# Nanobody design against LYR motif-containing protein 2

The target was LYR motif-containing protein 2 from Bdelloidea.

Target sequence: MNQLSLKHFIVRSQVVALYRDIMRTLLKIDDQDYRKEMREWARTEFNRCRKLTDLGEIRTQVALGRRHLNELKLTMQMAS

Starting nanobody, numbered sequentially: QVQLVESGGGSVQAGGSLRLSCAASGYSASSYTTGWFRQAPGKEREGVAALNGVLGKTYYADSVKGRFTVSLDNAKNTVYLQMNSLKPEDTALYYCAAIDFPPWKPLDPSEYDYWGQGTQVTVSA

Backbone model:
């Protein structure tokens, strides 16, 4: 395995971990319609990110996704 | 640089139609949620319609359901608001707005990060 293949493996593992964290957070949403919409949105974005081949773009999407997750958690706290 | 530019406003008689355009640049409208808002003089800004570009899902205020349609043209990166059966109470300054995350309340202006400058719609009796 070359170094570029290892870096791609590591970054793709971060995408999967982020997706898992998002889906776990969505289970806590009481609003069933919003939970369903967010689940569909997250799956669509995850599948799009899996198709990316540029390492820089993948890293950018992981960072953006973590920001969105934090914003979602804050919104859930304010709604409770 | 996220930018939104509205166009298509104007004057029309009651019962007429207009189509507003929200030309997006610096982002893909198919990856954002776009909302249409309006503000009449002396009133607060209110949500009219919204489109989740990722899922294709649409939302409408009760006052415009059946008369207004929001749509996306991916090739032009432009979101449209087709306004039919216009009434004098539809007279307002219309804004498009965008956010890169599905809003909890798609017709709530506080949910949106990026805003256009507005286009005037005037409906005569």
């Amino acid at each position: 395995m070359n170094q570029l293949s290892l870096k791609h493996f590591i970054v793709r593992s971060q995408v999967v971990a982020l997706y898992r964290d998002i889906m776990r957070t969505l289970l806590k949403i009481d609003d069933q319609d919003y939970r369903k919409e967010m689940r569909e949105w997250a799956r669509t974005e995850f599948n799009r990110c899996r198709k990316l081949t540029d390492l820089g773009e993948i890293r950018t999407q992981v960072a953006l996704g973590r920001r969105h997750l934090n914003e979602l958690k804050l919104t859930m706290q304010m709604a409770s | 640089q996220v930018q939104l530019v509205e166009s298509g406003g104007g004057s029309v008689q009651a019962g007429g139609s207009l189509r507003l355009s929200c030309a997006a640049s610096g982002y893909s409208a198919s990856s954002y949620t776009t909302g249409w808002f309006r503000q009449a003089p002396g009133k607060e800004r209110e949500g009219v319609a919204a489109l989740n570009g990722v899922l294709g899902k649409t939302y409408y205020a009760d006052s415009v359901k059946g008369r207004f349609t929001v749509s996306l043209d991916n090739a032009k990166n432009t979101v449209y608001l087709q306004m039919n059966s216009l009434k004098p109470e539809d007279t307002a300054l219309y804004y498009c707005a965008a956010i890169d995350f599905p809003p909890w309340k798609p017709l709530d202006p506080s949910e949106y990060d990026y805003w256009g400058q507005g286009t005037q719609v005037t409906v005569s009796a």

All structures and binding effects here were computed, and only experiments could confirm them.

## CDR2 and the helix bearing target E37

The first variant carried L55->V + Y59->H. Binder L55 had rested against target E40 and W41, while Y59 had hydrogen-bonded to target E37. The pair was predicted to be advantageous and became the running best. Both new residues kept those contacts, and binder N52 and K57 gained packing against E37, so the smaller side chains may have let CDR2 settle closer.

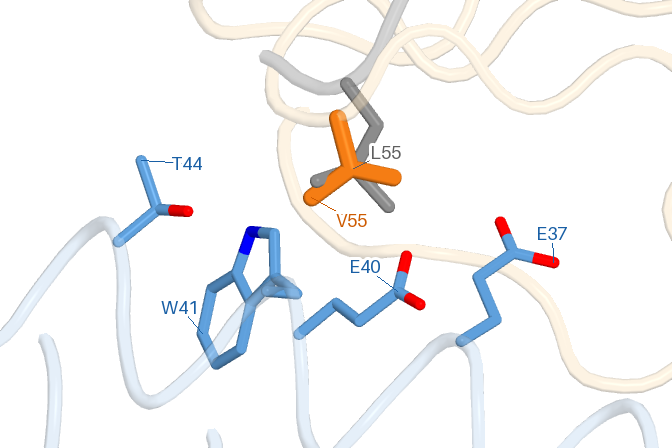
L55->V, with the old side chain gray, the new one orange, and target E37, E40, W41 and T44 blue. Dashes in these pictures mark polar contacts in a single prediction; only those that persist from model to model count as bonds in the text.

## Both loops around target Y34, W41 and H68

Next came F101->Y + P103->A in CDR3. Binder F101 had sat among target M38, W41, H68 and L72, while P103 had grazed target Y34. The calculation disfavored this variant. Y101 retained only H68, and A103 still brushed Y34, suggesting that the added hydroxyl was awkward in this largely nonpolar pocket.

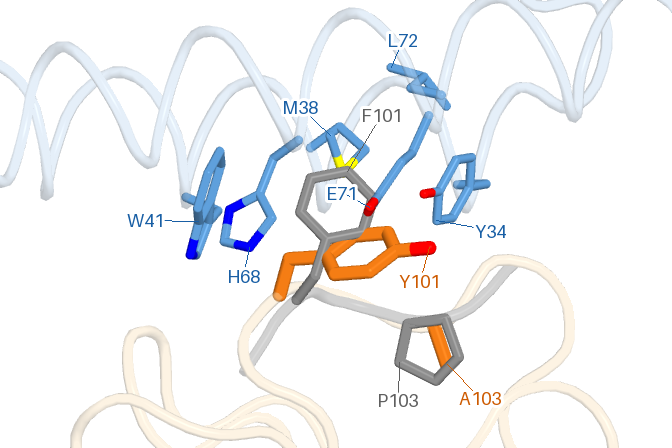
F101->Y + P103->A near target Y34, M38, W41, H68 and L72.

V55->L + W104->G restored the CDR2 leucine and removed a CDR3 ring. Binder V55 had contacted target E40 and W41, and W104 had covered target I29, Y34, T75 and M76. The mutations were predicted to be severely damaging. No reliable binding arrangement emerged. Since leucine had been accommodated in the starting design, losing the broad indole surface was the likelier cause.

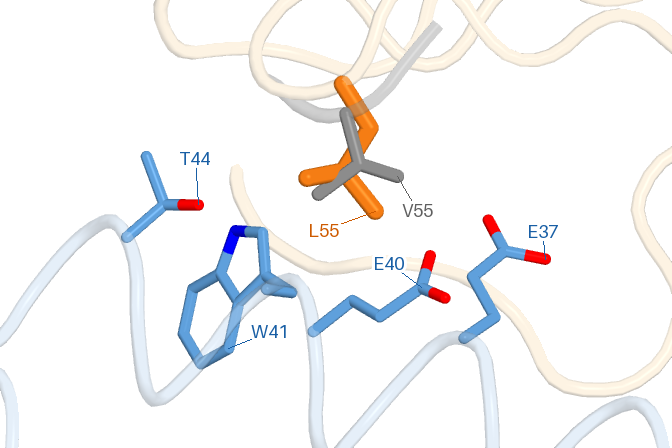
V55->L beside target E37, E40, W41 and T44.

In N52->S + F101->Y, the binder's asparagine had hydrogen-bonded to and leaned on target E37, and its phenylalanine had filled the pocket. This variant was expected to be a much weaker binder. S52 hardly reached E37, and Y101 kept only target W41 and H68, although binder P102 gained contact with E37. Serine was probably too short to replace the amide's bond.

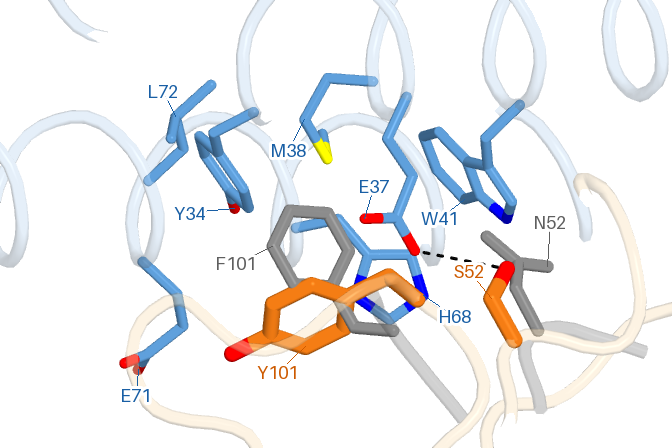
N52->S + F101->Y with target E37, M38, W41, H68 and L72.

D100->Y + F101->Y changed the same pocket residue along with binder D100, which had lightly touched target L64 and H68. The pair was predicted to be harmful. Yet Y100 lay against target W41, L64 and H68 and hydrogen-bonded to E45 and Q61, while Y101 kept the pocket contacts. The contacts did not explain this result.

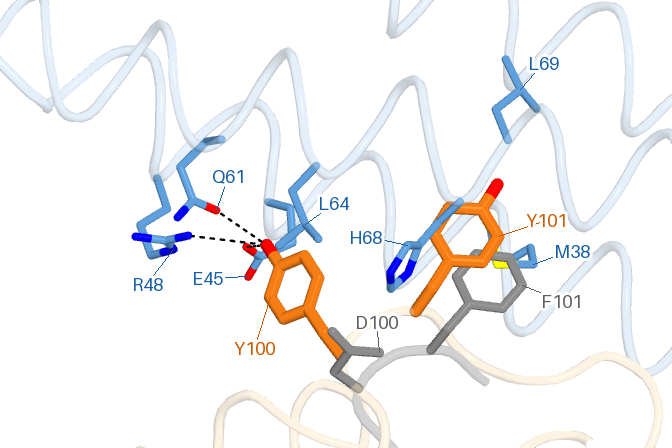
D100->Y + F101->Y among target M38, E45, Q61, L64 and H68.

F101->W + W104->G enlarged the binder's pocket ring and removed the one covering target I29, Y34, T75 and M76. By the model, this variant was less likely to bind. W101 kept the pocket contacts, but G104 only skimmed Y34, and binder N52 lost its packing on target E37. The uncovered patch was a plausible cause.

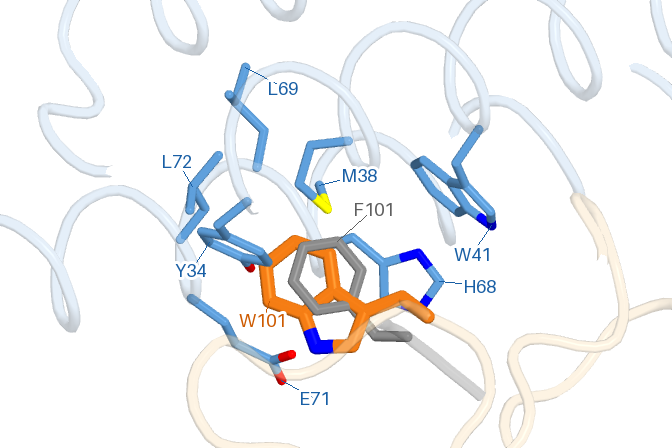
F101->W surrounded by target M38, W41, H68 and L72.

K57->N + F101->T replaced a binder lysine lying against target E37 and the ring between target M38, W41, H68 and L72. The calculation strongly disfavored it and could not place the nanobody with confidence. Small, polar threonine may have underfilled the pocket, though its effect could not be separated from the loss of lysine's charge.

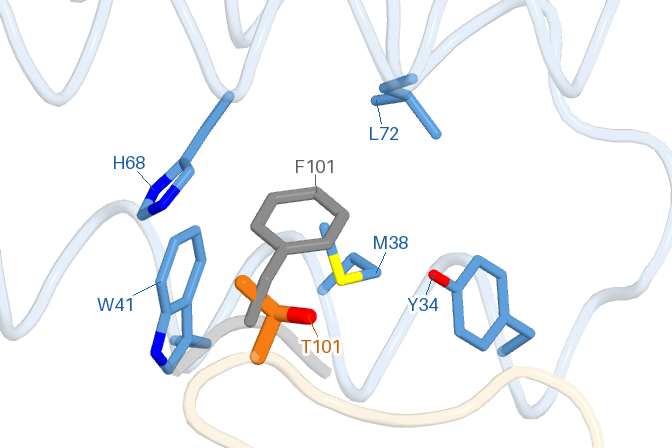
F101->T with target Y34, M38, W41, H68 and L72.

H59->K + W104->H altered the binder histidine bonded to target E37 and the tryptophan on target I29, Y34, T75 and M76. This variant was expected to be a stronger binder and became the running best. H104 hydrogen-bonded to target D31 and nestled against D31 and Y34. K59 made no lasting contact, and binder N52 lost its packing on E37. Unlike glycine, histidine offered both a ring and a polar partner, which may have made up for its smaller surface.

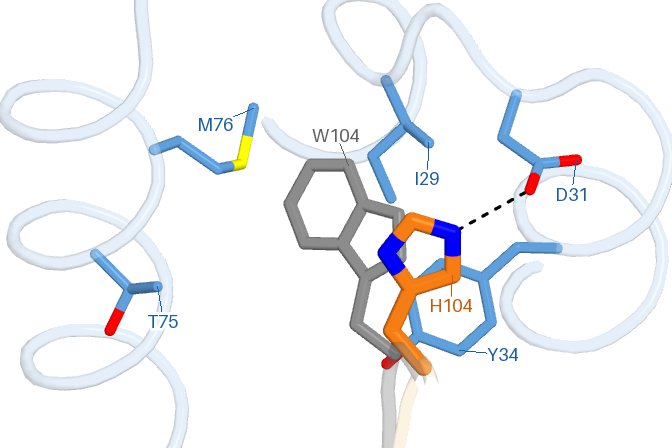
W104->H near target I29, D31, Y34, T75 and M76.

## The CDR3 tip and contacts with target E37

D100->N + P103->A followed. In the new running best, binder D100 had hydrogen-bonded to and pressed against target H68, while P103 had grazed target Y34. The pair was predicted to be tolerated, with no clear gain, and was not kept. Both new residues made only glancing contacts. Elsewhere, binder I99 met target H68, binder P102 met target E37, and binder D113 formed a salt bridge with target R67, perhaps offsetting the lost bond.

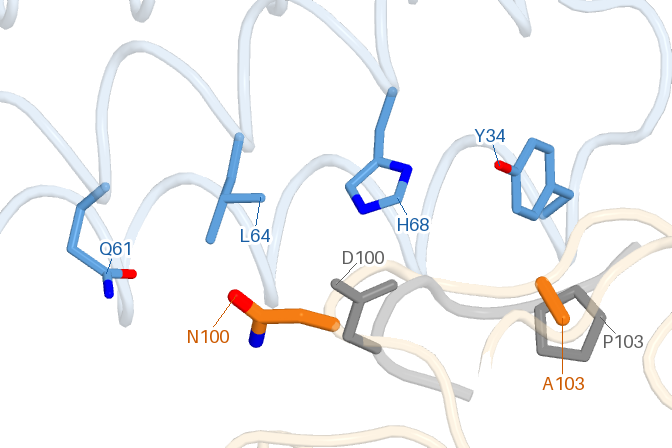
D100->N + P103->A beside target Y34, Q61, L64 and H68.

N52->K + P103->E put charges where the binder had hydrogen-bonded to target E37 and brushed target Y34. It was predicted to be very harmful, and no dependable complex was found. Lysine might have been too long for the space by E37, or glutamate might have been repelled by nearby target acids.

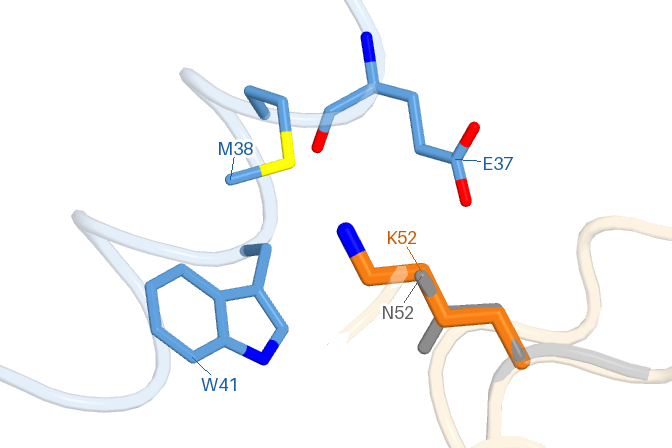
N52->K laid onto the earlier design's pose, with target E37, M38 and W41.

N52->T + P102->Q changed the same E37 partner and binder P102, which had rested on target M38 and W41 and made a backbone hydrogen bond to target Y34. The model judged this variant far less likely to bind and left its placement uncertain. Proline's rigid ring may have shaped the loop, and threonine may have fallen short of E37.

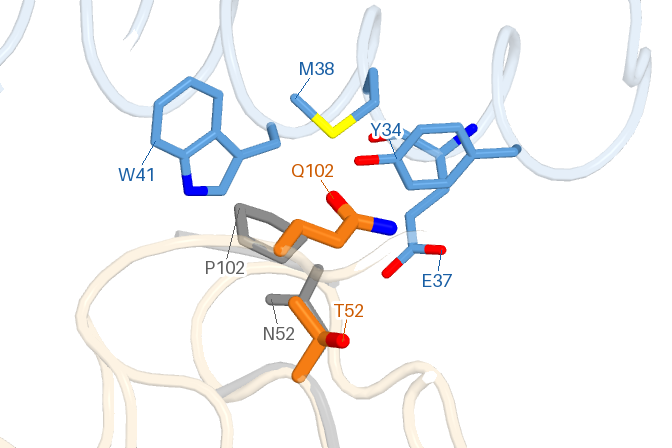
N52->T + P102->Q overlaid on the earlier design's pose, with target Y34, E37, M38 and W41.

P102->E + H104->E replaced that proline on target M38 and W41, plus the binder histidine touching target D31 and Y34. The calculation heavily disfavored the pair, finding no convincing docked structure. One carboxylate would probably have faced nonpolar side chains, and the other the like charge of D31.

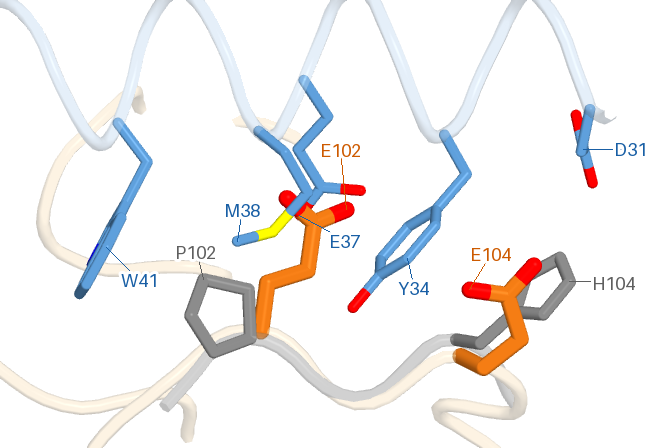
P102->E + H104->E placed on the earlier design's pose, with target D31, Y34, M38 and W41.

F101->M + P103->F exchanged the binder's ring in the pocket by target W41 and its proline at the edge of target Y34. A much weaker binder was expected, and its position could not be resolved. Flexible methionine may have fitted loosely, or the added ring may have crowded the loop.

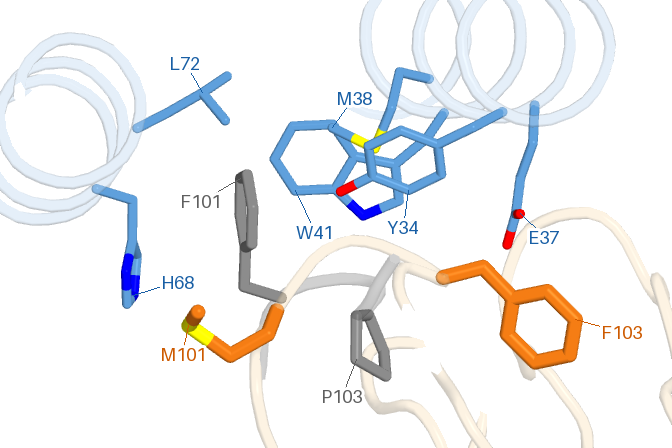
F101->M + P103->F superposed on the earlier design's pose, with target Y34, M38, W41, H68 and L72.

## Around target H68 and the CDR2 edge

Before K57->R + D100->E, binder K57 had formed a salt bridge with target E37, and D100 had hydrogen-bonded to target H68. These charge-preserving mutations were predicted to be damaging. R57 still touched E37 but bridged to target E40, while E100 left H68 for target L64. Side-chain reach apparently mattered as well as charge.

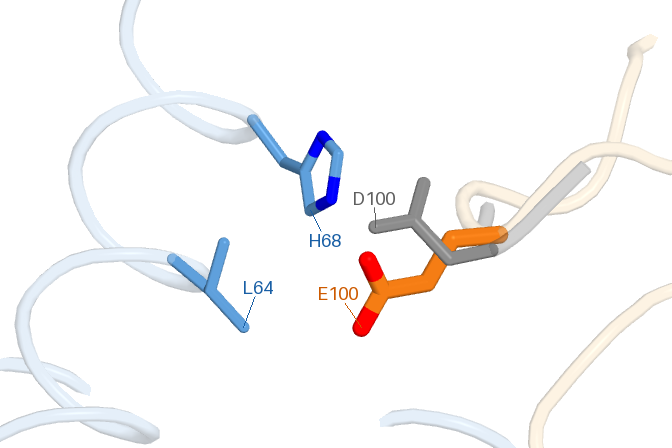
D100->E next to target L64 and H68.

F101->L + P103->R replaced the binder ring among target M38, W41, H68 and L72 and the proline skimming target Y34. The calculation favored this variant, which became the running best. L101 traded M38 for target E71 while keeping the other contacts, R103 formed a salt bridge with E71, and binder V54 reached target E45. Leucine probably preserved enough nonpolar packing while arginine added a charge pair, though neither was tested alone.

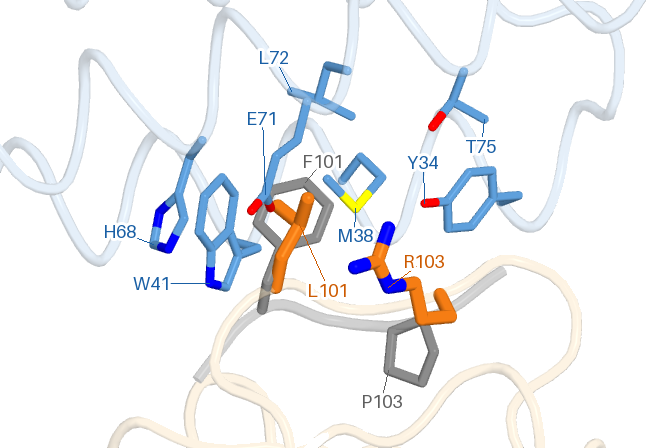
F101->L + P103->R among target Y34, M38, W41, H68, E71 and L72.

N52->S + D100->G shortened the binder residues hydrogen-bonded to target E37 and H68, respectively. The pair was predicted to be highly damaging. Both bonds gave way to faint contacts, and binder L101 lost target L72, although binder P102 gained E37. Losing polar anchors on both loops may have loosened the whole fit.

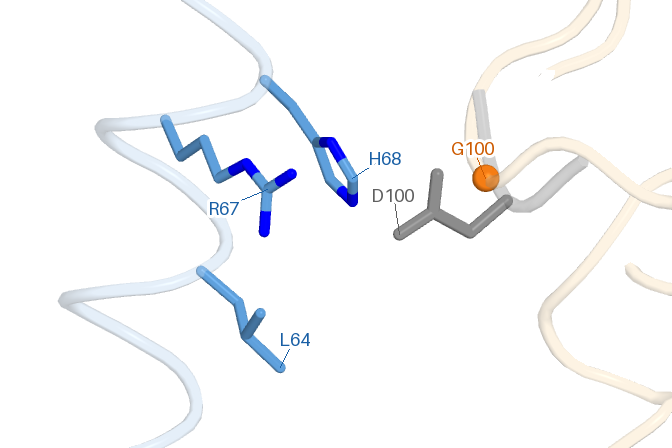
D100->G beside target L64, R67 and H68.

## The whole interface

The overall best design carried L55->V + Y59->K + F101->L + P103->R + W104->H. It was expected to be a much stronger binder than the start, with moderate confidence in its modelled interface.

Final sequence: QVQLVESGGGSVQAGGSLRLSCAASGYSASSYTTGWFRQAPGKEREGVAALNGVVGKTKYADSVKGRFTVSLDNAKNTVYLQMNSLKPEDTALYYCAAIDLPRHKPLDPSEYDYWGQGTQVTVSA

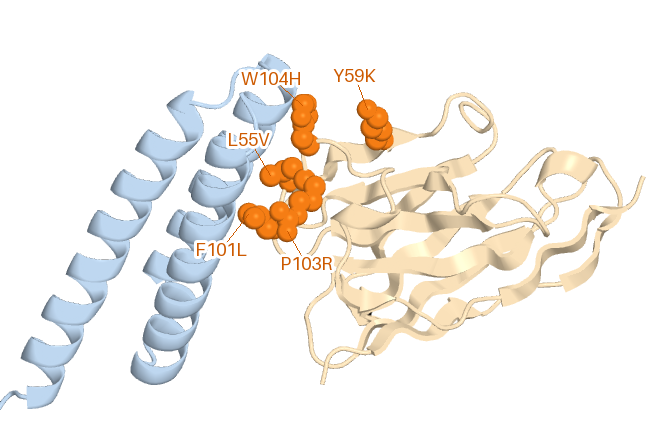
The final complex, with the target pale blue, the binder pale orange, and side chains that differ from the start as orange spheres.

The predictions favored a nonpolar center around target W41, built from binder V54, V55, P102 and a leucine or phenylalanine at 101. Around it they favored polar side chains of suitable reach: binder N52 and K57 for target E37, binder H104 for target D31, and binder R103 for target E71. Binder D100 suited target H68, with asparagine tolerated in one variant, while position 59 needed no steady contact.

The calculation disfavored variants that replaced binder N52 or P102, put glutamate at 100 or 102–104, or put glycine at 100 or 104. It also disfavored those with tyrosine, tryptophan, threonine or methionine at 101, even when contacts were added. Because mutations came in pairs, these single-position preferences remained inferences. Overall, the predictions favored compact hydrophobic packing bordered by hydrogen-bond donors and positive charges facing the target's acidic residues.